# Mutating an antibody Fv against a Campylobacter colicin immunity domain

The site on this Campylobacter colicin immunity domain-containing protein posed a mixed chemical problem: its largely helical surface set aromatic rings beside carboxylates. A binder had to cover the rings without stranding charged groups away from water. All structures and binding outcomes here were computed, and none was measured experimentally.

Target sequence: MMILLNTINGSSFVIYNNFLTLMKDFANDKIDASTYQTQFFKLLHKNDGFFNNYYDVMQSLFYDVEEYCPIKELRNAGEIDEIALKNSTINTLNQIKP

Starting Fv: VH: QVQLVQSGAEMKKPGSSVKVSCKASGGSINVRMTDWVRQAPGQGLEWMGGILARFDFEKYAEKFQGRLTITADRATNTAYMELSSLRFEDTAIYYCARRSGNKSSRYTFGYWGQGTLVTVSS VL: DIVMTQSPLSLPVTPGEPASISCRSNQSLLASDGNNLLNWYLQRPGQSPQVLIYFASNRIPGVPDRFSGSGSGTDFTLKISRVEAEDVGVYYCMQTKQWTRTFGPGTKVDIK

Predicted starting complex, target first:
């Protein structure tokens, strides 16, 4: 499913309804890591069907998205930066076969 | 290190609700899922659900869907579970548990509260 | 849900002797990355559970090396090479292949 762009109160929001599209957009630098993180959990809460079908590989990605912290000085042990999150996302995409 | 301290034992009647708290210290509830696991007398462990507070993301075992609500108060670093429409078979020790933050052991419940006995009797 | 079973349910042991606990699942726990998504927990009398093993065979730091896990797919084993008094308690396997974590029924290890 494709990105649906909605305008609410004069602001534009990126809305995702498909995990592959969300992951590919982040992997291709179309969205930043903070947007990716926020939209990942919104999508998971709204519709977890794809996630459940690929649970064994998506579970690892879930933890990496959970542990992303953009600011090095605020990053706790075990938290990761954008580079690590992108590598994890690309690795997950490579493991998923349509 | 991370500690989870739960609220005290509860005595409840059938049909009522119970709310159990789990206060974390040494680690934020915002950055790891907090899960609830119960243990009926003389029985094994049963996963109930969990919450990732930062993202308002919660997941429940199908068995508890509709009766269980898991919430969190980020300001007090405390997670809660509320189980409604209590039955005799809901008598159990209720544990909160926190997922491990170590990348190699993330799939585990690394930290556990001391447990809260909830007794349901007429 | 994935159903987990364990045998034996009760295991009396003599201190210093080995112990072996079996865990079975009704579905494969082998992930596409080659890891078996199984944990082992110990609950000592009057205590909360504690994790011993993840990915079927990897010890949590601080767990004594007398504990070892093995197996793949649907059949798993936890071994204690030489049982000590502190090893008394109930051992649970738990699968992490699905959102709904399910535990085995437990194996009570006791000194006899």
């Amino acid at each position: 499913m494709m990105i649906l762009l909605n305008t609410i109160n004069g602001s534009s929001f990126v809305i995702y309804n498909n995990f592959l599209t969300l992951m590919k957009d982040f992997a291709n630098d179309k969205i930043d890591a903070s947007t990716y993180q926020t939209q990942f959990f919104k999508l998971l809460h709204k519709n977890d069907g794809f996630f459940n079908n690929y649970y064994d590989v998506m579970q690892s990605l879930f933890y990496d998205v959970e542990e992303y912290c953009p600011i090095k000085e605020l990053r706790n042990a075990g938290e990761i930066d954008e580079i690590a999150l992108k590598n994890s996302t690309i690795n997950t995409l490579n493991q998923i076969k349509p | 290190q991370v500690q989870l301290v739960q609220s005290g034992a509860e005595m409840k009647k059938p049909g009522s609700s119970v709310k159990v708290s789990c206060k974390a210290s040494g680690g934020s509830i915002n950055v790891r899922m907090t899960d609830w696991v119960r243990q009926a007398p003389g029985q094994g462990l049963e996963w109930m659900g969990g919450i990732l507070a930062r993202f308002d993301f919660e997941k429940y075992a199908e068995k508890f869907q509709g009766r269980l609500t898991i919430t969190a108060d980020r300001a007090t670093n405390t997670a809660y579970m509320e189980l409604s429409s209590l039955r005799f078979e809901d008598t159990a020790i209720y544990y909160c548990a926190r997922r491990s933050g170590n990348k190699s052991s993330r799939y585990t419940f690394g930290y556990w509260g001391q447990g809260t006995l909830v007794t349901v009797s007429s | 849900d994935i159903v987990m079973t364990q045998s034996p349910l009760s295991l009396p042991v003599t201190p210093g002797e080995p112990a072996s606990i079996s865990c079975r699942s009704n579905q494969s726990l082998l992930a596409s990355d080659g890891n078996n998504l199984l944990n082992w927990y110990l609950q000592r009398p009057g205590q909360s559970p504690q994790v011993l093993i993840y990915f079927a065979s990897n010890r949590i730091p601080g767990v004594p090396d007398r504990f070892s896990g093995s197996g793949s797919g649907t059949d798993f084993t936890l071994k204690i090479s030489r049982v000590e008094a502190e090893d008394v308690g109930v051992y649970y396997c738990m699968q992490t292949k699905q959102w709904t974590r399910t535990f085995g029924p437990g194996t009570k290890v006791d000194i006899k």

Numbering is sequential along each chain, rather than following an antibody scheme. The starting Fv was the initial running best.

## Phenylalanine in place of heavy-chain Arg32, tyrosine in place of heavy-chain Phe55

Arg32 grazed target Glu66, Glu67 and Ala77, while Phe55 lay against target Gln37 and Phe41. This variant was far less likely to bind, by the model. It could not be placed reliably on the target, leaving the responsible mutation unknown.

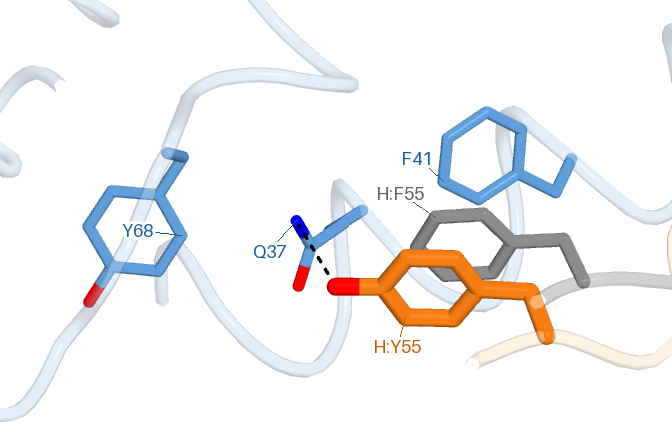
Tyrosine in place of heavy-chain Phe55 near target Gln37, Phe41 and Tyr68, with the old side chain gray, the new orange and target residues blue. In every panel, a dashed line is a polar contact in that particular model; the text counts only contacts that most of the models share.

## Threonine in place of light-chain Asp33

Asp33, in CDR-L1, only brushed target Gln95. Predicted affinity was lower with the mutation. Threonine made the same faint contact, so the interface offered no explanation.

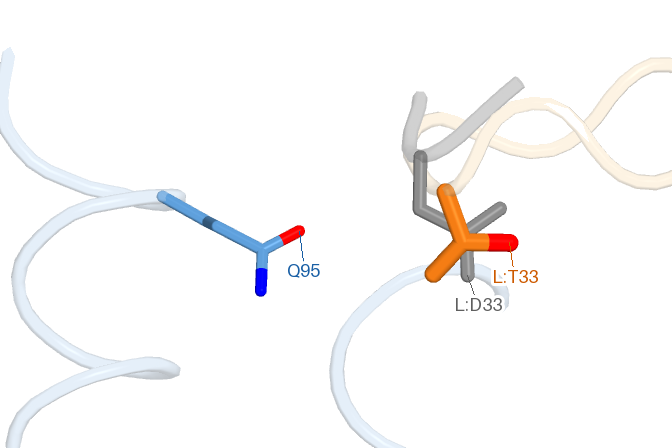
Threonine in place of light-chain Asp33, near target Gln95.

## Tyrosine in place of light-chain Arg101

Arg101, in CDR-L3, hydrogen-bonded to target Tyr55, Gln59 and Tyr63. The variant was a poorer predicted binder. Tyrosine kept the bonds except that to Tyr63, and light-chain Trp99 lost its packing against target Phe62. A rigid, neutral ring may have fitted this polar cluster poorly.

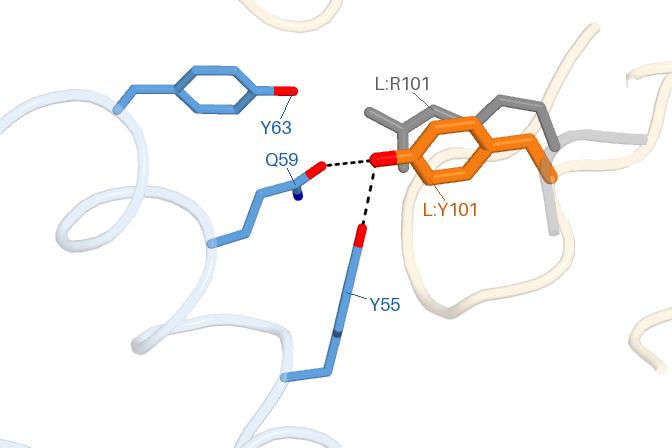
Tyrosine in place of light-chain Arg101, with target Tyr55, Gln59 and Tyr63.

## Methionine in place of heavy-chain Arg106

Arg106, in CDR-H3, rested on target Tyr63 and formed salt bridges with Asp64 and Glu67. The mutation was predicted to impair binding. Methionine held no lasting contact, and light-chain Arg101 lost its bond to Tyr63. Length without charge was apparently insufficient beside these carboxylates.

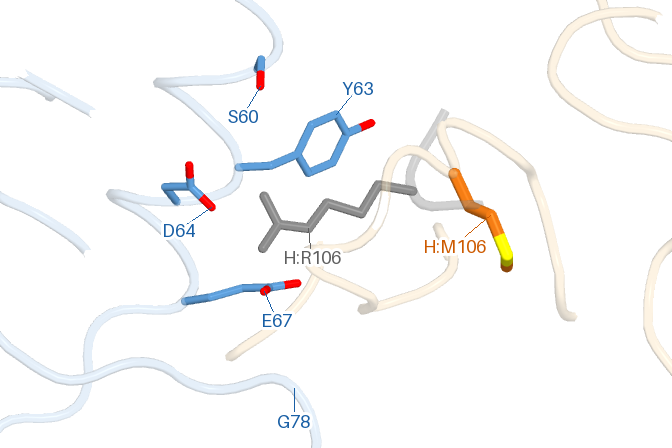
Methionine in place of heavy-chain Arg106, with target Ser60, Tyr63, Asp64 and Glu67.

## Glycine in place of heavy-chain Val31, leucine in place of light-chain Arg101

Val31 skimmed target Glu66 and Glu79; Arg101 bonded to target Tyr55, Gln59 and Tyr63. Together the mutations lowered predicted affinity. Glycine still grazed Glu66, while leucine, whose side chain cannot hydrogen-bond, lost hold of the target. That was the likelier cause, though it was not isolated.

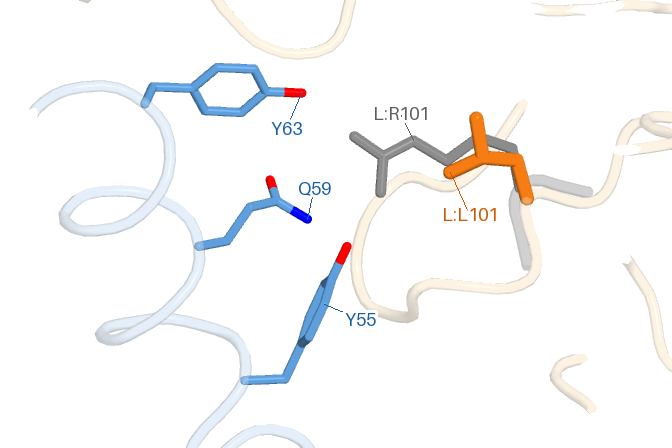
Leucine in place of light-chain Arg101, with target Tyr55, Gln59 and Tyr63.

## Tyrosine in place of heavy-chain Arg106, phenylalanine in place of heavy-chain Tyr107

Arg106 paired with target Asp64 and Glu67, and Tyr107 covered target Gln59 and Tyr63. The model made this variant less likely to bind. The new tyrosine met target Phe62 and Tyr63 and bonded to Glu66, while phenylalanine retained only Gln59. Heavy-chain Lys103 gained contact with Tyr63, but this probably could not offset the lost salt bridges and neighboring hydrogen bonds.

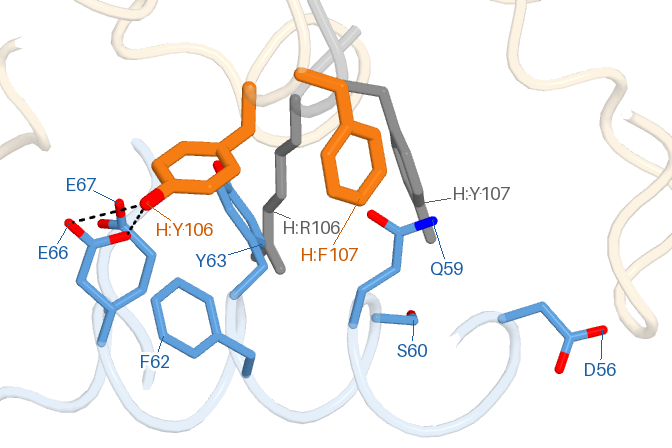
Tyrosine and phenylalanine in place of heavy-chain Arg106 and Tyr107, near target Gln59, Phe62, Tyr63 and Glu66.

## Glycine in place of heavy-chain Arg99, arginine in place of heavy-chain Gly101

Arg99 hydrogen-bonded to target Tyr63, and Gly101 lay at the fringe of target Glu67 and Gly78. Predicted affinity was essentially unchanged, and the running best stayed. Neither new residue engaged the target consistently. Arg99's bond may have been dispensable, or relocating the charge within CDR-H3 may have compensated.

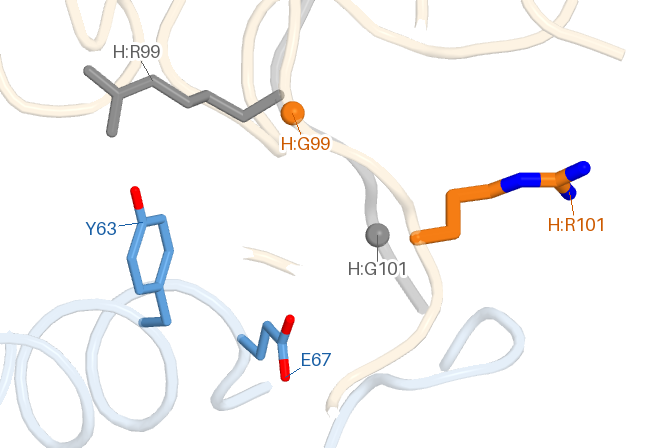
Glycine and arginine in place of heavy-chain Arg99 and Gly101, near target Tyr63 and Glu67.

## Leucine in place of heavy-chain Phe55, asparagine in place of light-chain Arg101

Phe55 sat against target Gln37 and Phe41, and Arg101 reached target Tyr55, Gln59 and Tyr63. The result was a poorer predicted binder. Leucine preserved its predecessor's contacts, but asparagine made no stable ones, and heavy-chain Arg99 lost its bond to Tyr63. Asparagine was plausibly too short, although leucine may have contributed.

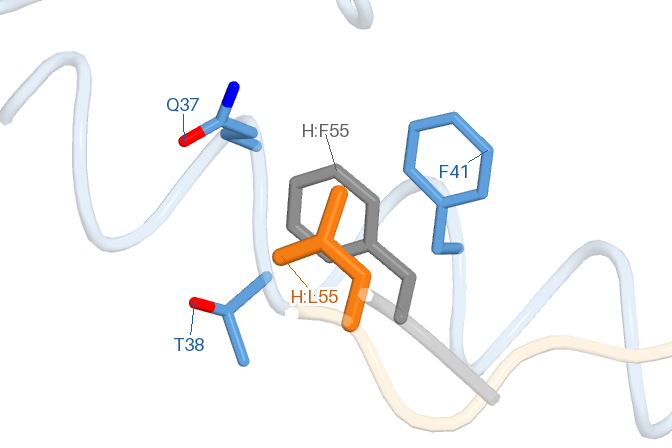
Leucine in place of heavy-chain Phe55, with target Gln37, Thr38 and Phe41.

## Glutamate in place of light-chain Arg101

This mutation reversed the charge facing target Tyr55, Gln59 and Tyr63. It was predicted to impair binding. Glutamate bonded only to Tyr55, and its negative charge probably suited this acidic surface badly.

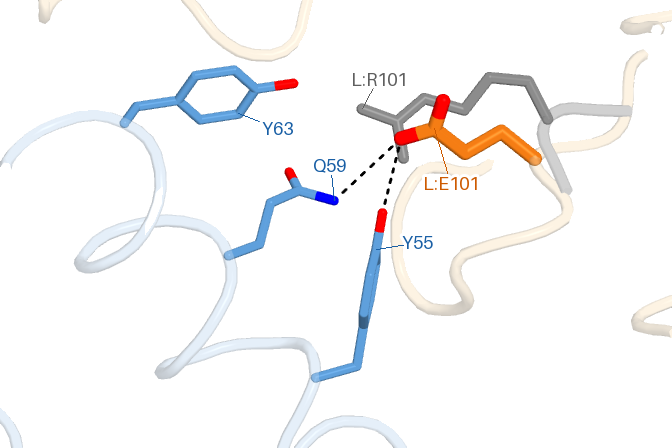
Glutamate in place of light-chain Arg101, with target Tyr55, Gln59 and Tyr63.

## Valine in place of heavy-chain Phe57, tyrosine in place of heavy-chain Arg99

Phe57, in CDR-H2, nestled among target Phe41, Leu44, His45 and Phe62; Arg99 bonded to target Tyr63. Predicted affinity fell. Valine reached only Phe41 and Leu44, tyrosine merely grazed Tyr63, and heavy-chain Lys59 lost its salt bridge to target Asp48. An underfilled hydrophobic patch was a plausible cause, though neither mutation was tested alone.

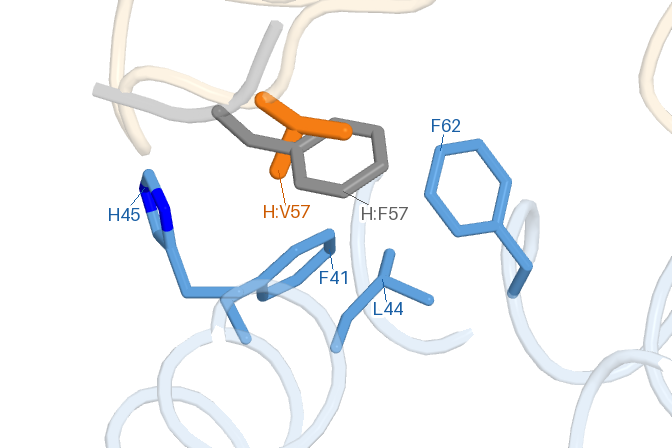
Valine in place of heavy-chain Phe57, with target Phe41, Leu44, His45 and Phe62.

## Asparagine in place of heavy-chain Phe57

Here only the ring among target Phe41, Leu44, His45 and Phe62 was replaced. The variant was a much poorer predicted binder. No dependable binding arrangement emerged, suggesting that this patch needed a large nonpolar anchor that a small amide could not supply.

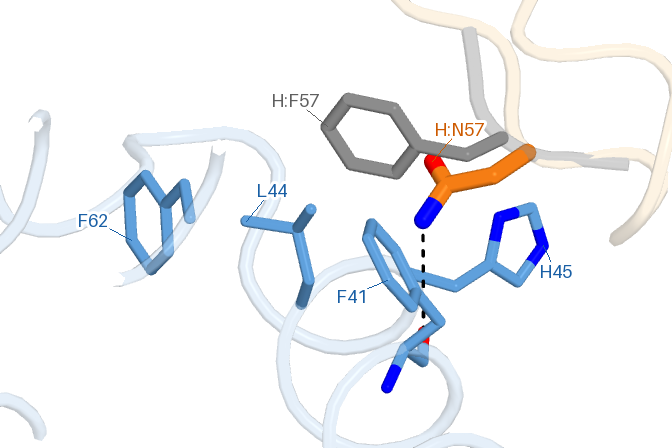
Asparagine in place of heavy-chain Phe57, with target Phe41, Leu44, His45 and Phe62.

## Arginine in place of heavy-chain Lys103

Lys103, in CDR-H3, formed a salt bridge with target Asp64. The mutation was predicted to improve binding, and the variant became the running best. Arginine paired with both Asp64 and Glu67 and leaned on target Gly78. Its broad guanidinium group probably spanned the carboxylates better than lysine's amine.

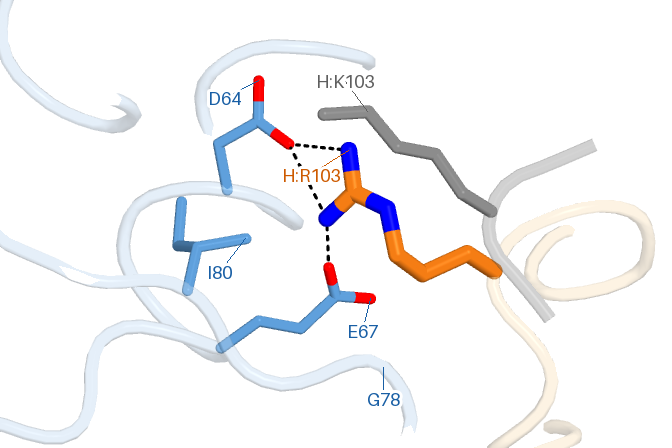
Arginine in place of heavy-chain Lys103, with target Asp64, Glu67, Gly78 and Ile80.

## Methionine in place of heavy-chain Leu52

Leu52, in CDR-H2, fitted against target Phe41 and Glu66. Predicted affinity was lower than for the running best. Methionine touched the same residues, so the contacts did not explain the loss.

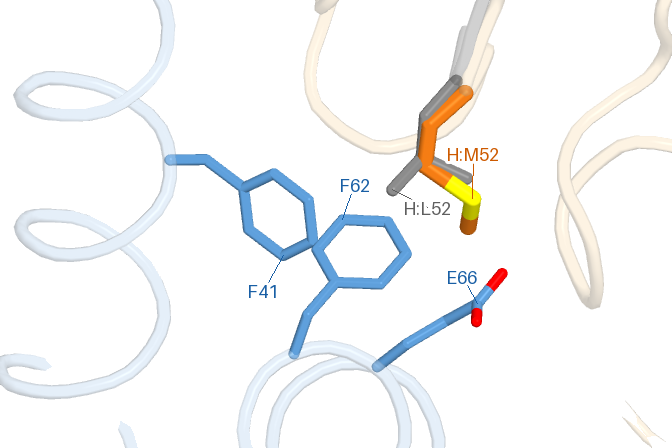
Methionine in place of heavy-chain Leu52, with target Phe41, Phe62 and Glu66.

## Valine in place of heavy-chain Arg99, serine in place of heavy-chain Arg106

Both arginines lay against target Tyr63. Arg99 also bonded to it, while Arg106 engaged target Ser60, Asp64 and Glu67. The variant was far less likely to bind, by the model. Valine still met Tyr63 and serine scarcely did, while heavy-chain Arg103 lost target Glu67 and Gly78. Removing both charges probably undid the network over the acidic patch.

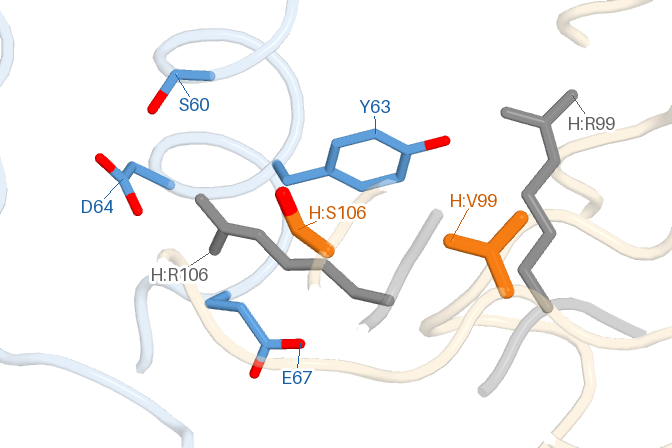
Valine and serine in place of heavy-chain Arg99 and Arg106, near target Ser60, Tyr63, Asp64 and Glu67.

## Alanine in place of heavy-chain Gly110, threonine in place of light-chain Ser32

Gly110 had no persistent target contact; Ser32 bonded to target Asp56 through backbone and side chain. This better predicted binder became the running best. Threonine kept those bonds and added packing against target Val57, while alanine stayed off the interface. Threonine's extra methyl may have helped, as might a stiffer CDR-H3 with alanine.

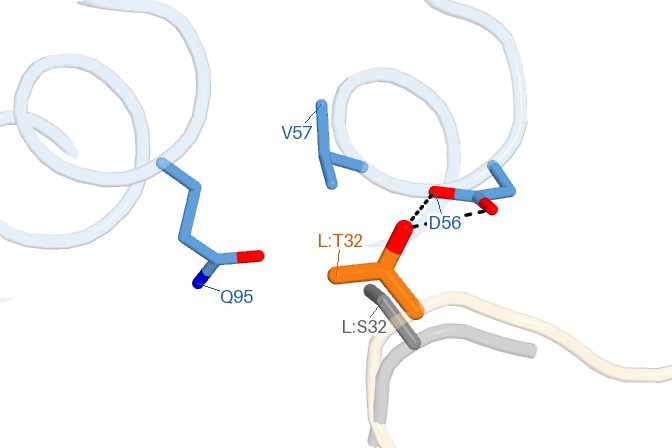
Threonine in place of light-chain Ser32, with target Asp56, Val57 and Gln95.

## Proline in place of heavy-chain Gly101, methionine in place of heavy-chain Arg106

Gly101 made no regular contact, whereas Arg106 engaged target Ser60, Tyr63, Asp64 and Glu67. Predicted affinity dropped sharply. Methionine retained contact with Ser60 and Tyr63 but could not form salt bridges, and heavy-chain Arg103 left target Gly78. Proline stayed clear of the target but may have compounded the lost charge by distorting the loop.

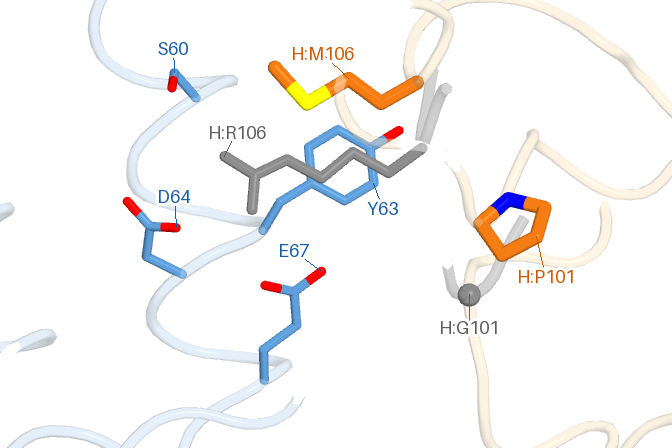
Proline and methionine in place of heavy-chain Gly101 and Arg106, near target Ser60, Tyr63, Asp64 and Glu67.

## Threonine in place of heavy-chain Val31, lysine in place of light-chain Arg101

Val31 brushed target Glu66 and Glu79, and Arg101 now bonded to target Tyr55 and Gln59. Predicted affinity was higher, and both mutations were kept. Threonine grazed Glu66 and lysine bonded only to Tyr55, while heavy-chain Arg99 replaced heavy-chain Arg32 as Glu66's salt-bridge partner. These contacts did not clearly explain the gain, and neither mutation was isolated. Unlike the other replacements for Arg101, however, lysine preserved the positive charge.

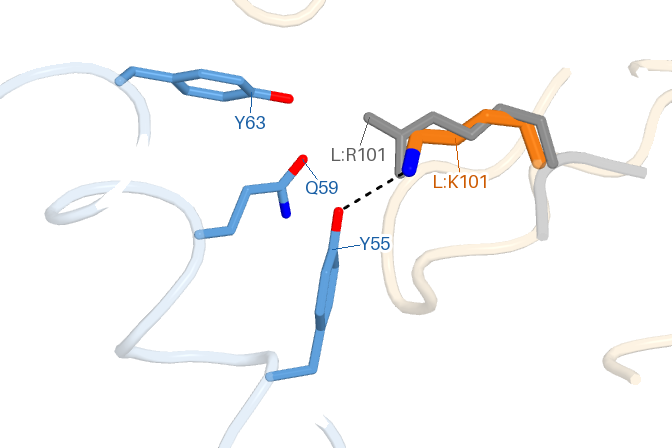
Lysine in place of light-chain Arg101, with target Tyr55, Gln59 and Tyr63.

## The resulting design and what the predictions favored

That variant was the overall best, a far better predicted binder than the start, with a confidently modelled interface. It carried heavy-chain Thr31, Arg103 and Ala110 and light-chain Thr32 and Lys101.

Final Fv: VH: QVQLVQSGAEMKKPGSSVKVSCKASGGSINTRMTDWVRQAPGQGLEWMGGILARFDFEKYAEKFQGRLTITADRATNTAYMELSSLRFEDTAIYYCARRSGNRSSRYTFAYWGQGTLVTVSS VL: DIVMTQSPLSLPVTPGEPASISCRSNQSLLATDGNNLLNWYLQRPGQSPQVLIYFASNRIPGVPDRFSGSGSGTDFTLKISRVEAEDVGVYYCMQTKQWTKTFGPGTKVDIK

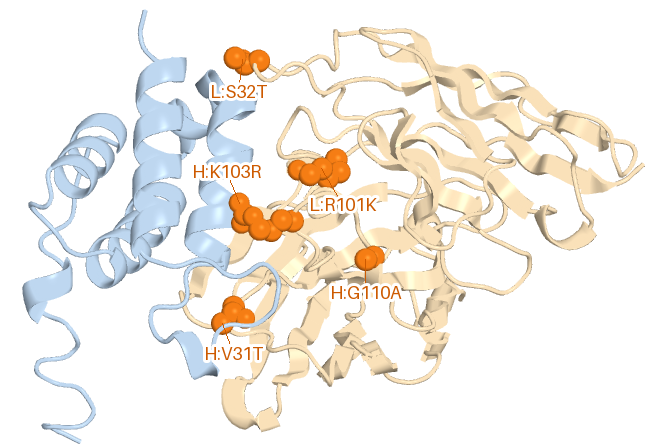
The final complex, with the target pale blue, the binder pale orange and side chains differing from the start as orange spheres.

The predictions favored arginines at heavy-chain positions 103 and 106, facing target Asp64 and Glu67, and a large hydrophobic ring at heavy-chain position 57, against target Leu44, His45 and Phe62. Heavy-chain Leu52 and Phe55 and light-chain Trp99 extended that nonpolar cover, with leucine preferred to methionine at position 52. Light-chain position 101 did best with a long, positive side chain near target Tyr55, and threonine at light-chain position 32 served both target Asp56 and Val57, though its benefit was not isolated.

The predictions argued against neutralizing heavy-chain Arg106, putting a small or polar residue in place of heavy-chain Phe57, and placing neutral or acidic side chains at light-chain position 101.